Side-chain swaps in a minibinder against archaeal acetolactate synthase

The target is an archaeal acetolactate synthase, or possibly one domain of it: MEVISMVVNDEFGVMQRIMGEFTRRKINVDTIVVGKCEMPGKSRVVLTVSDRKQAEWAVDSLQRLHDIIQVELVDESRQEAYALVGNTFGKARLIGSMEEVEKMLQATNPDRFIRAVSAI

The starting design is a 65-residue minibinder: GYKKIIEEDKEYGLAKITIIDEDGEEYIVYLLKGEDFYALNFEKPITDEKLIDLVFEAVYELVNF

Co-folded model of the target and the binder:
Amino acid sequence: MEVISMVVNDEFGVMQRIMGEFTRRKINVDTIVVGKCEMPGKSRVVLTVSDRKQAEWAVDSLQRLHDIIQVELVDESRQEAYALVGNTFGKARLIGSMEEVEKMLQATNPDRFIRAVSAI
Amino acid sequence: GYKKIIEEDKEYGLAKITIIDEDGEEYIVYLLKGEDFYALNFEKPITDEKLIDLVFEAVYELVNF
């Protein structure tokens, strides 16, 4: 699983344009995290793709878009898996490597959860 | 046309977005809304541009930052 991180203009339509690069190429995206970042008026977008060559192809195409300020493949050492889990007693956040979070989800078997991958 | 079903849990900032295409195929996307971010998890791949547009239309209705 490959992780693409980008800094983008914070405007309507930008996410649709980014996703258009993936859909046109039939590149499957598993998770996306979007949030405010250190650059005012910009957002960081982190998404996951299963195939390395498809991820490289996507990064190359995204670099040409006006809305993309920065885009890169993220080395495994910079990746963090994230999950929000819930049960009858409340909610908790799980953070760690992809393998660690997967093991914690399997062991805790929460009533509800969402999983994503982020990177710094 | 397409059908769009949104199921929210506002206490946890969670939503389940279901889009049913013209052939009756279901596409499910889970949304987590945080204070200054959101996360999407695609239950299965979506490579159709119209379906992606519908997903982000729903996301923008649900997030507000």
């Amino acid at each position: 699983m490959e992780v693409i991180s980008m800094v983008v203009n914070d405007e309507f339509g930008v996410m649709q344009r980014i996703m258009g690069e993936f859909t046109r190429r039939k590149i499957n995206v598993d998770t996306i995290v979007v949030g405010k970042c250190e650059m005012p008026g910009k957002s960081r977008v982190v998404l996951t793709v299963s195939d390395r060559k498809q991820a490289e192809w996507a990064v190359d195409s995204l670099q040409r878009l006006h809305d993309i300020i920065q885009v890169e493949l993220v080395d495994e050492s910079r990746q963090e898996a994230y999950a929000l889990v819930g049960n009858t007693f409340g909610k908790a956040r799980l953070i760690g490597s992809m393998e660690e979070v997967e093991k914690m989800l399997q062991a805790t078997n929460p009533d509800r959860f969402i999983r994503a991958v982020s990177a710094i | 046309g397409y059908k769009k079903i949104i199921e929210e849990d506002k206490e946890y900032g969670l939503a389940k977005i279901t889009i049913i295409d013209e052939d009756g195929e279901e596409y499910i996307v889970y949304l987590l809304k945080g204070e200054d971010f959101y996360a999407l998890n695609f239950e299965k791949p979506i490579t159709d541009e119209k379906l992606i547009d519908l997903v982000f239309e729903a996301v923008y209705e649900l997030v507000n930052f």

All structures and effects on binding described here come from computation, not experiment.

Step 1. E11P/L32I/F42W/D48K is applied to the starting sequence, which remains the working design until a variant beats it. Binder Leu32 rests on target Tyr82 and Ile114, and Phe42 on target Val29, Asp30 and Ile32. Asp48 grazes target Thr23, and Glu11 has no steady partner. The predicted binding outcome is a loss. Trp42 keeps the old contacts and adds a hydrogen bond to target Val29, but the binder's new isoleucine misses Tyr82, which may contribute.

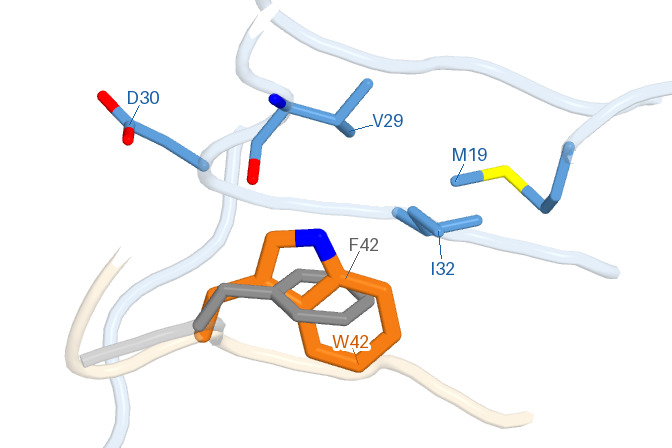
F42W beside target Met19, Val29, Asp30 and Ile32, with the old side chain gray, the new one orange and target residues blue. These views use one predicted model apiece and draw its polar contacts as dashes; the text counts only contacts that most of the models share.

Step 2. F37I/L40Y/F42Y/P45L alters the binder's fourth strand and the following loop. Leu40 and Phe42 pair through their backbones with target Ile32 and Asp30, Phe37 brushes target Val33 to Gly35, and Pro45 meets target Asn28. The mutant is expected to bind far less avidly than the working design. It has no reliable placement on the target; perhaps the tyrosines crowd the paired strands.

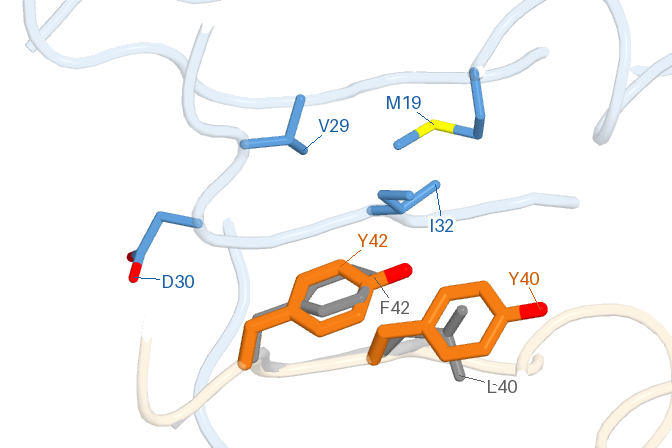
L40Y/F42Y laid onto the earlier pose, near target Met19, Val29, Asp30 and Ile32.

Step 3. L14I/Y38V replaces binder Leu14, which lies against target Leu84, and Tyr38, which both covers target Val34 and bonds to its backbone. The computed bottom line is poorer binding. Val38 keeps the backbone bond but loses the packing, and Ile14 hardly reaches Leu84. Beta-branched residues suit strands, but these seem to lack the reach.

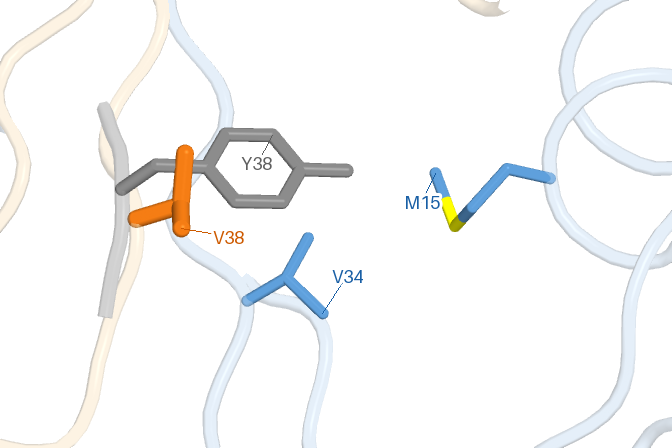
Y38V with target Met15 and Val34.

Step 4. E11R/F42Q changes the binder's unengaged Glu11 and its Phe42, which sits on target Val29, Asp30 and Ile32. Against the working design, the prediction is a large loss. Gln42 hydrogen-bonds to the Val29 backbone but gives up the packing and the strand bond to Asp30, while Arg11 only skims target Lys91. A polar amide is probably a poor cover for valine and isoleucine.

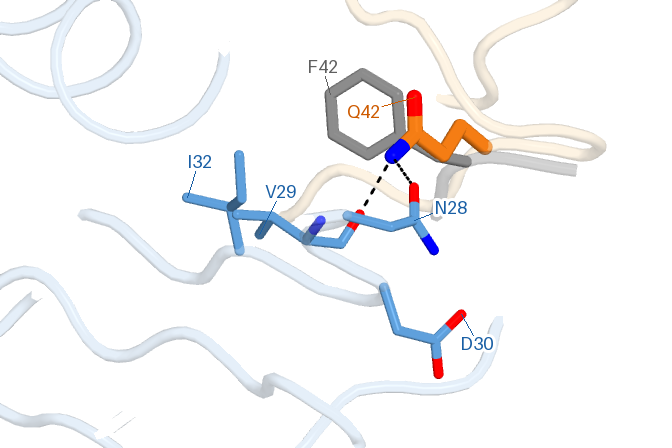
F42Q with target Asn28, Val29, Asp30 and Ile32.

Step 5. In F37M/A39T/L40A/Y60L, binder Phe37 and Ala39 lie lightly along the target strand around Val33, Leu40 rests on target Ile32, and helical Tyr60 on target Phe12. The mutant is predicted to bind much more weakly than the working design. No dependable complex emerges. Shrinking Leu40 and Tyr60 may remove useful nonpolar surface, though neither is tested alone.

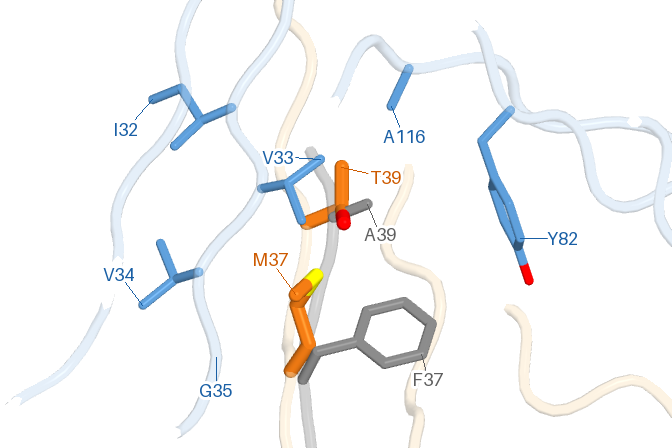
F37M/A39T laid onto the earlier pose, near target Ile32 to Gly35, Tyr82 and Ala116.

Step 6. F37H/L40I/N41H/F42M changes the binder's lightly engaged Phe37, its Leu40 and Phe42 on target Ile32, and its Asn41, which touches target Thr31 and Ile114 and bonds to the Arg115 backbone. The modelled bottom line is essentially unaffected binding, so nothing is kept. Ile40 and Met42 retain their backbone bonds but lose their packing, and binder Tyr60 leaves target Phe12. His41 spreads over target Thr31 and Phe113 to Arg115, possibly compensating.

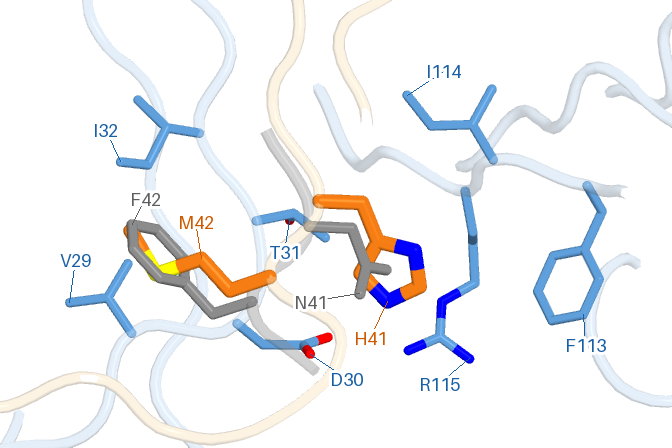
N41H/F42M with target Val29 to Ile32 and Phe113 to Arg115.

Step 7. Y12Q/L32D/F37W/P45M replaces binder Tyr12 on target Lys91, Leu32 on target Tyr82 and Ile114, Phe37 near target Val34, and Pro45 on target Asn28. The predicted outcome is a wash, and the working design stands. Asp32 forms a salt bridge with target Arg93, Trp37 leans on that arginine, and the Gln12 backbone bonds to Lys91. These gains may offset the loss of Leu32's contacts and of binder Tyr60's contact with target Phe12.

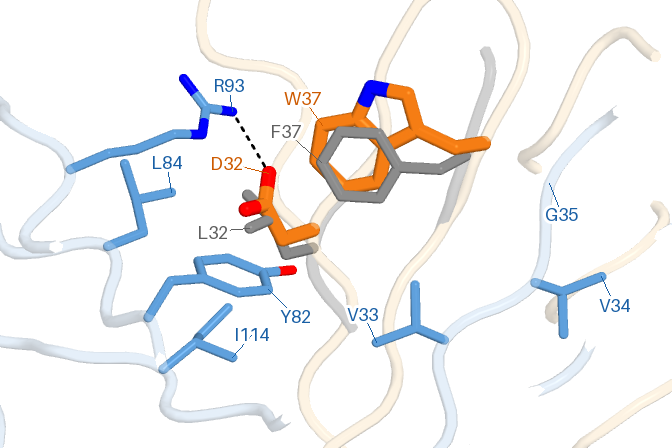
L32D/F37W with target Val33 to Gly35, Tyr82, Leu84, Arg93 and Ile114.

Step 8. F42W/F56N changes two binder aromatics: Phe42, over target Val29 and Ile32, and Phe56, against Met15, Gln16 and Met19 of a target helix. This mutant should, by prediction, bind far less avidly than the working design. Its position on the target becomes uncertain. Since Trp42 still docks in step 1, suspicion falls on Asn56, a small polar residue facing methionines.

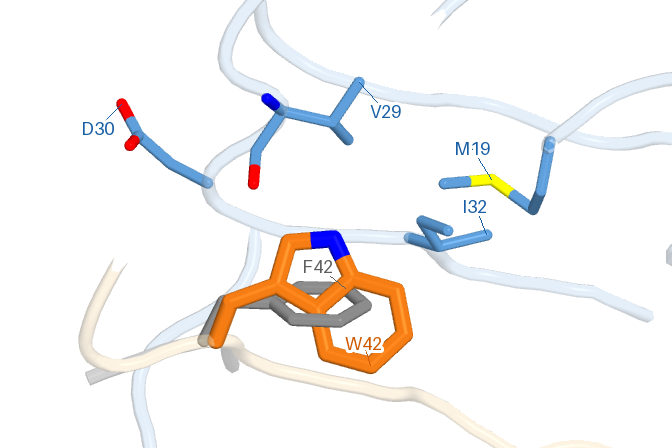
F42W with target Met19, Val29, Asp30 and Ile32.

Step 9. L40F/T47I swaps binder Leu40, on target Ile32, and Thr47, on target Lys26. The computed bottom line is much poorer binding. Phe40 keeps leucine's contacts and binder Phe42 gains target Met19, but Ile47 leaves Lys26 and binder Asn41 slips off target Ile114. These modest shifts do not explain so large a drop.

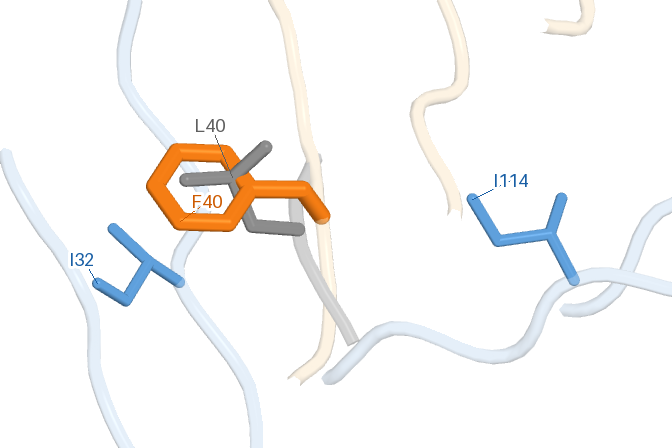
L40F with target Ile32 and Ile114.

Step 10. In D9E/L14N/D36V/N41K, binder Asp9 has no lasting contact, Leu14 meets target Leu84, Asp36 pairs with target Lys36, and Asn41 touches target Thr31, Ile114 and Arg115. Relative to the working design, the predicted outcome is a large loss. The binder finds no trustworthy docking position, so no single swap can be blamed.

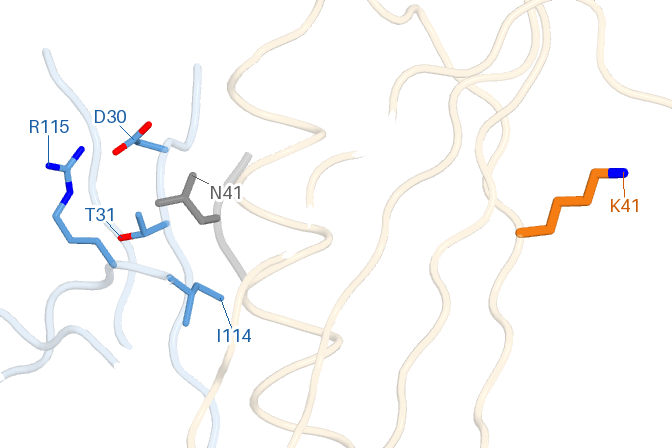
N41K laid onto the earlier pose, near target Asp30, Thr31, Ile114 and Arg115.

Step 11. N41K/E49D changes binder Asn41, again beside target Thr31, Ile114 and Arg115, and Glu49, which grazes target Thr23. The mutant is expected to bind more avidly and becomes the working design. Lys41 forms a salt bridge with target Asp30 while still touching Thr31 and Ile114, and Asp49 hydrogen-bonds to Thr23. Binder Asp36 also gains a salt bridge to target Lys36, though binder Ile52 leaves Thr23. Better charge pairing is a plausible cause, and step 10's loss probably involves its other swaps.

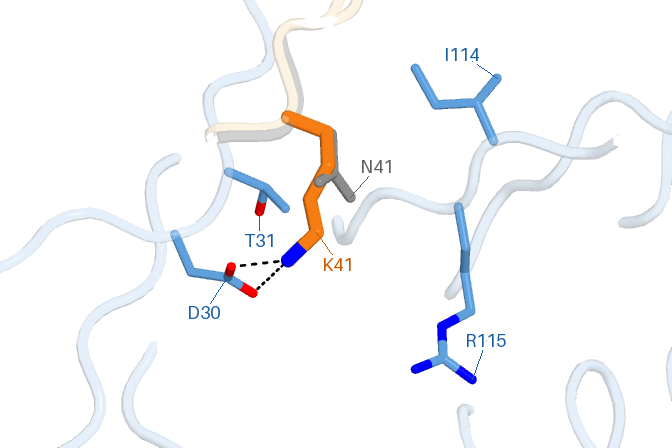
N41K with target Asp30, Thr31, Ile114 and Arg115.

Step 12. In L32E/F37W/I46L/F56W, binder Leu32 currently covers target Tyr82, Leu84 and Ile114, Phe37 meets target Tyr82, Ile46 skims target Thr23, and Phe56 rests on target Met15, Gln16 and Met19. The predicted bottom line is improved binding, and all four swaps join the working design. Glu32 pairs with target Arg93, the Leu46 backbone bonds to Thr23, and Trp56 extends to target Ile32, while Trp37 makes only light contact. Together these seem to outweigh the costs, which include the lost salt bridge to target Lys36 and binder Lys41 nearing the like-charged target Arg115.

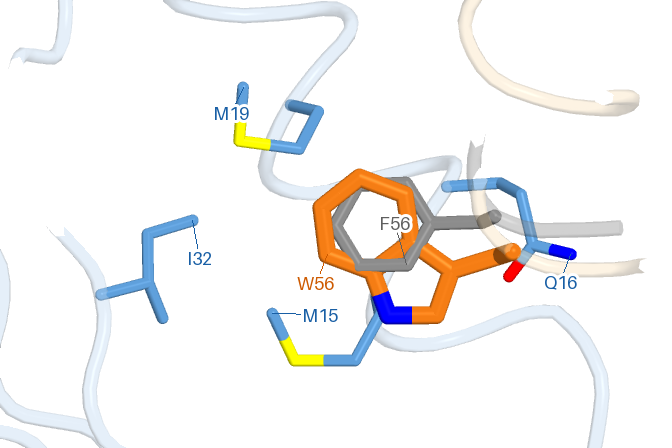
F56W with target Met15, Gln16, Met19 and Ile32.

Step 13. P45H/L46T alters a binder loop where Pro45 touches target Asn28 and the Leu46 backbone bonds to target Thr23. Compared with the working design, the modelled outcome is a loss. His45 still meets Asn28, but the bond to Thr23 goes, and binder Phe42 and Ile52 lose target Val29 and Gln16, respectively. Despite new contacts elsewhere, the loop may position its neighbors less well.

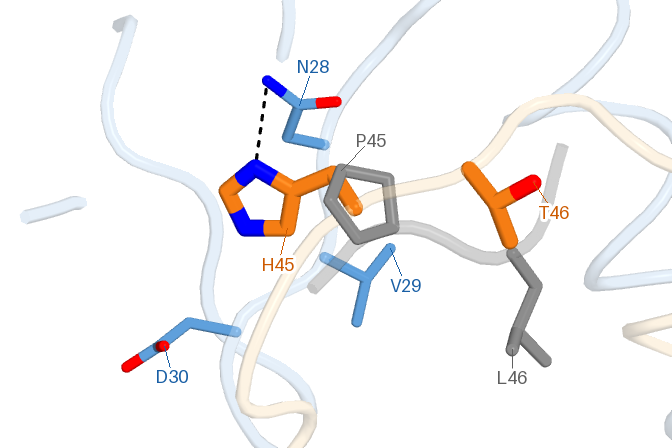
P45H/L46T with target Asn28, Val29 and Asp30.

Step 14. E32L/D36S/K41M/I52K replaces binder Glu32 and Lys41, the partners of target Arg93 and Asp30, along with Asp36 on target Lys36 and Ile52 on target Gln16 and Met19. The mutant is predicted to bind far less avidly than the working design. Leu32 and Met41 pack against the target, Ser36 keeps the backbone bond, and Lys52 bonds to target Thr23 as binder Leu46 lets go of it. Both salt bridges vanish, and nonpolar packing apparently does not make up for them.

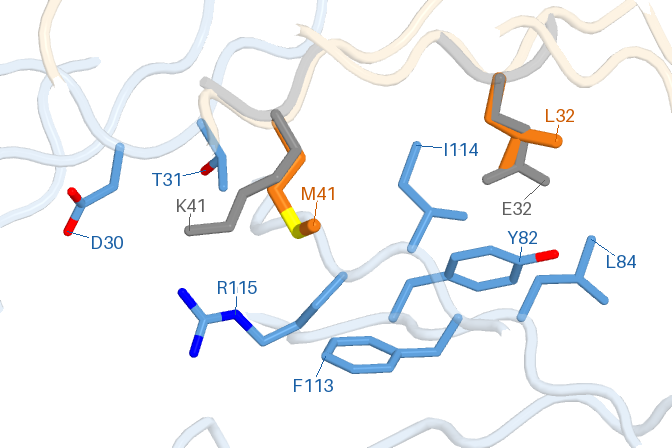
K41M/E32L with target Asp30, Thr31, Tyr82, Leu84 and Phe113 to Arg115.

Step 15. L40M/K41V/L46R/W56Y changes binder Leu40, Lys41 and Leu46, bonded to target Ile32, Asp30 and Thr23, respectively, and Trp56, which spans the target helix and Ile32. The computed bottom line is much poorer binding. Met40 holds the strand pairing, but Val41 cannot form the salt bridge, Arg46 bonds to target Asn28 instead, and Tyr56 misses target Met19 and Ile32. These losses probably add up.

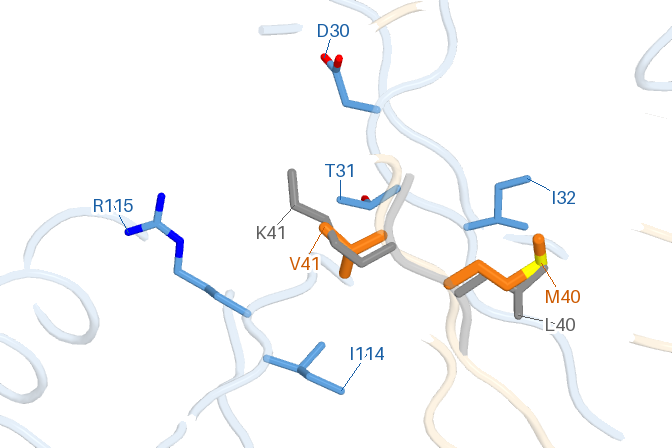
K41V/L40M with target Asp30, Thr31, Ile32, Ile114 and Arg115.

Step 16. In L31D/L40I/D53N/F65T, binder Leu31 and Asp53 brush target Ile114 and Gln16, respectively, Leu40 pairs with target Ile32, and Phe65 lies on target Gly35 and Lys36. The predicted outcome against the working design is a large loss. The binder shifts, leaving Ile40 near target Arg93 and Leu94 and the other new residues without steady partners. Ile40 is tolerated in step 6, so a charge at Leu31 or the loss of Phe65's ring seems the likelier cause.

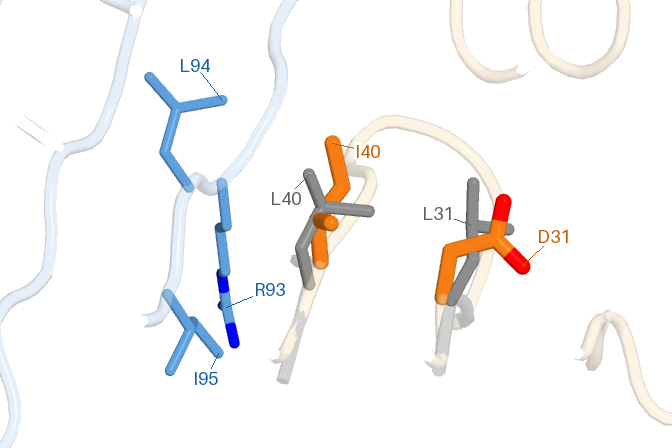
L40I/L31D near target Arg93, Leu94 and Ile95, with the old binder laid onto the new pose.

Step 17. Y12Q/W56L replaces binder Tyr12, on target Lys91, and Trp56, on target Met15, Gln16, Met19 and Ile32. The mutant is expected to bind about as well as the working design and is not adopted. Gln12 still meets Lys91, Leu56 keeps the helix contacts but not Ile32, and binder Phe42 gains Met19. Nonpolar cover for the methionines appears to matter more than an aromatic ring.

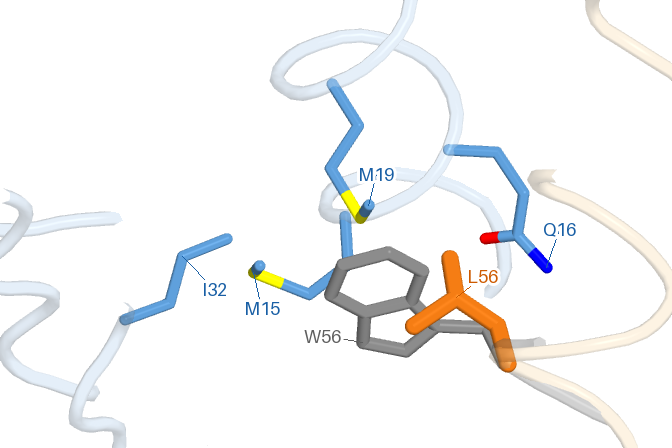
W56L with target Met15, Gln16, Met19 and Ile32.

Step 18. Y30H/E32M/L40Y/F42N changes binder Tyr30 on target Ile114, Glu32 opposite target Arg93, and Leu40 and Phe42, which pair with target Ile32 and Asp30. The modelled bottom line is far poorer binding. As with Tyr40 in step 2, the complex cannot be placed with any certainty, though removing the acid and the Phe42 ring could also be responsible.

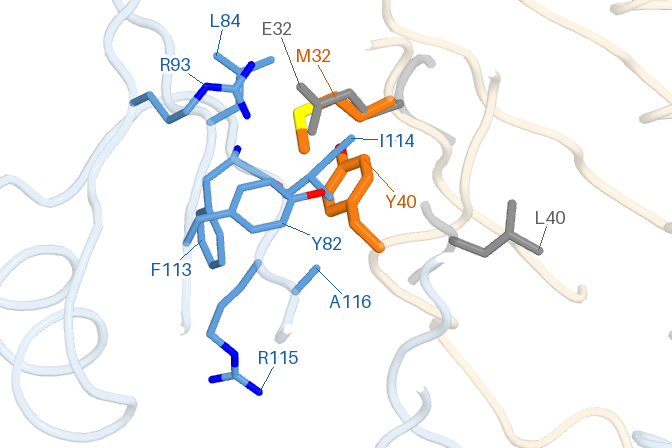
E32M/L40Y laid onto the earlier pose, near target Tyr82, Leu84, Arg93 and Phe113 to Ala116.

Step 19. A39M/F42Q swaps binder Ala39, on target Val33, and Phe42, on target Val29 and Ile32. Next to the working design, the predicted outcome is a large loss. Met39 adds target Ile114 and Ala116, but Gln42 trades its packing for a hydrogen bond to Val29, and binder Trp56 loses Ile32. The echo of step 4 points to the glutamine, although methionine may also crowd its site.

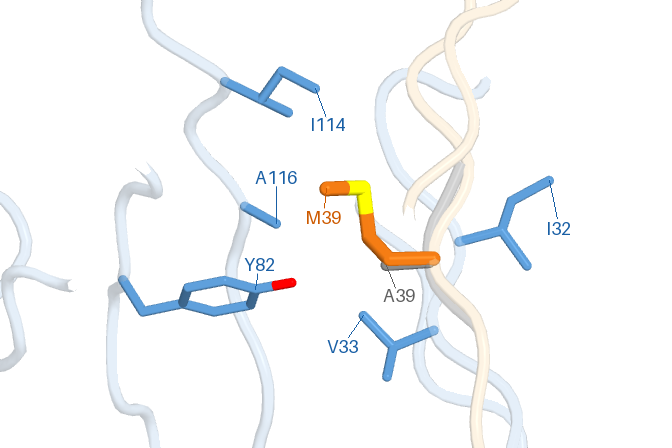
A39M with target Ile32, Val33, Tyr82, Ile114 and Ala116.

The best design comes from step 12 and carries L32E/F37W/N41K/I46L/E49D/F56W. It is predicted to bind better than the start, with a confidently modelled interface: GYKKIIEEDKEYGLAKITIIDEDGEEYIVYLEKGEDWYALKFEKPLTDDKLIDLVWEAVYELVNF

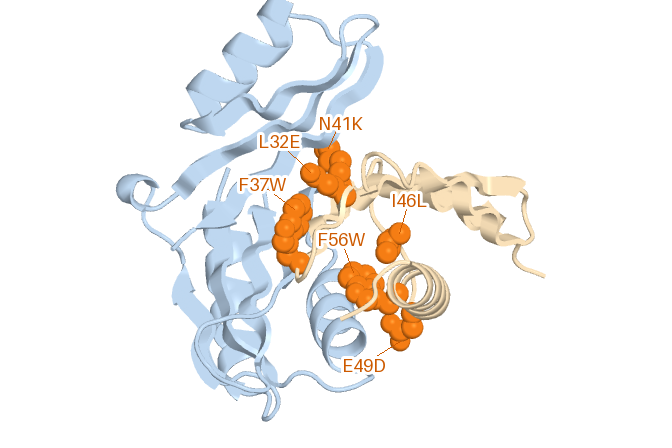
The final complex, with the target pale blue, the binder pale orange and side chains that differ from the start as orange spheres.

The predictions favor a binder strand whose positions 36, 38, 40 and 42 pair through the backbone with target Lys36, Val34, Ile32 and Asp30. Along it they favor Tyr38, a small Ala39, an aliphatic Leu40 and a nonpolar residue at 42, with phenylalanine unsurpassed. Binder position 56 suits tryptophan, phenylalanine or leucine against target Met15 and Met19. The preferred charges are Lys41 facing target Asp30 and Glu32 facing target Arg93, although each arrives alongside other swaps. Binder Leu14, Tyr30, Pro45, Leu46, Ile52 and Phe65 supply supporting contacts worth keeping. The predictions argue against polar side chains at 42 or 56, aromatic rings at 40, and exchanging both salt bridges for nonpolar packing.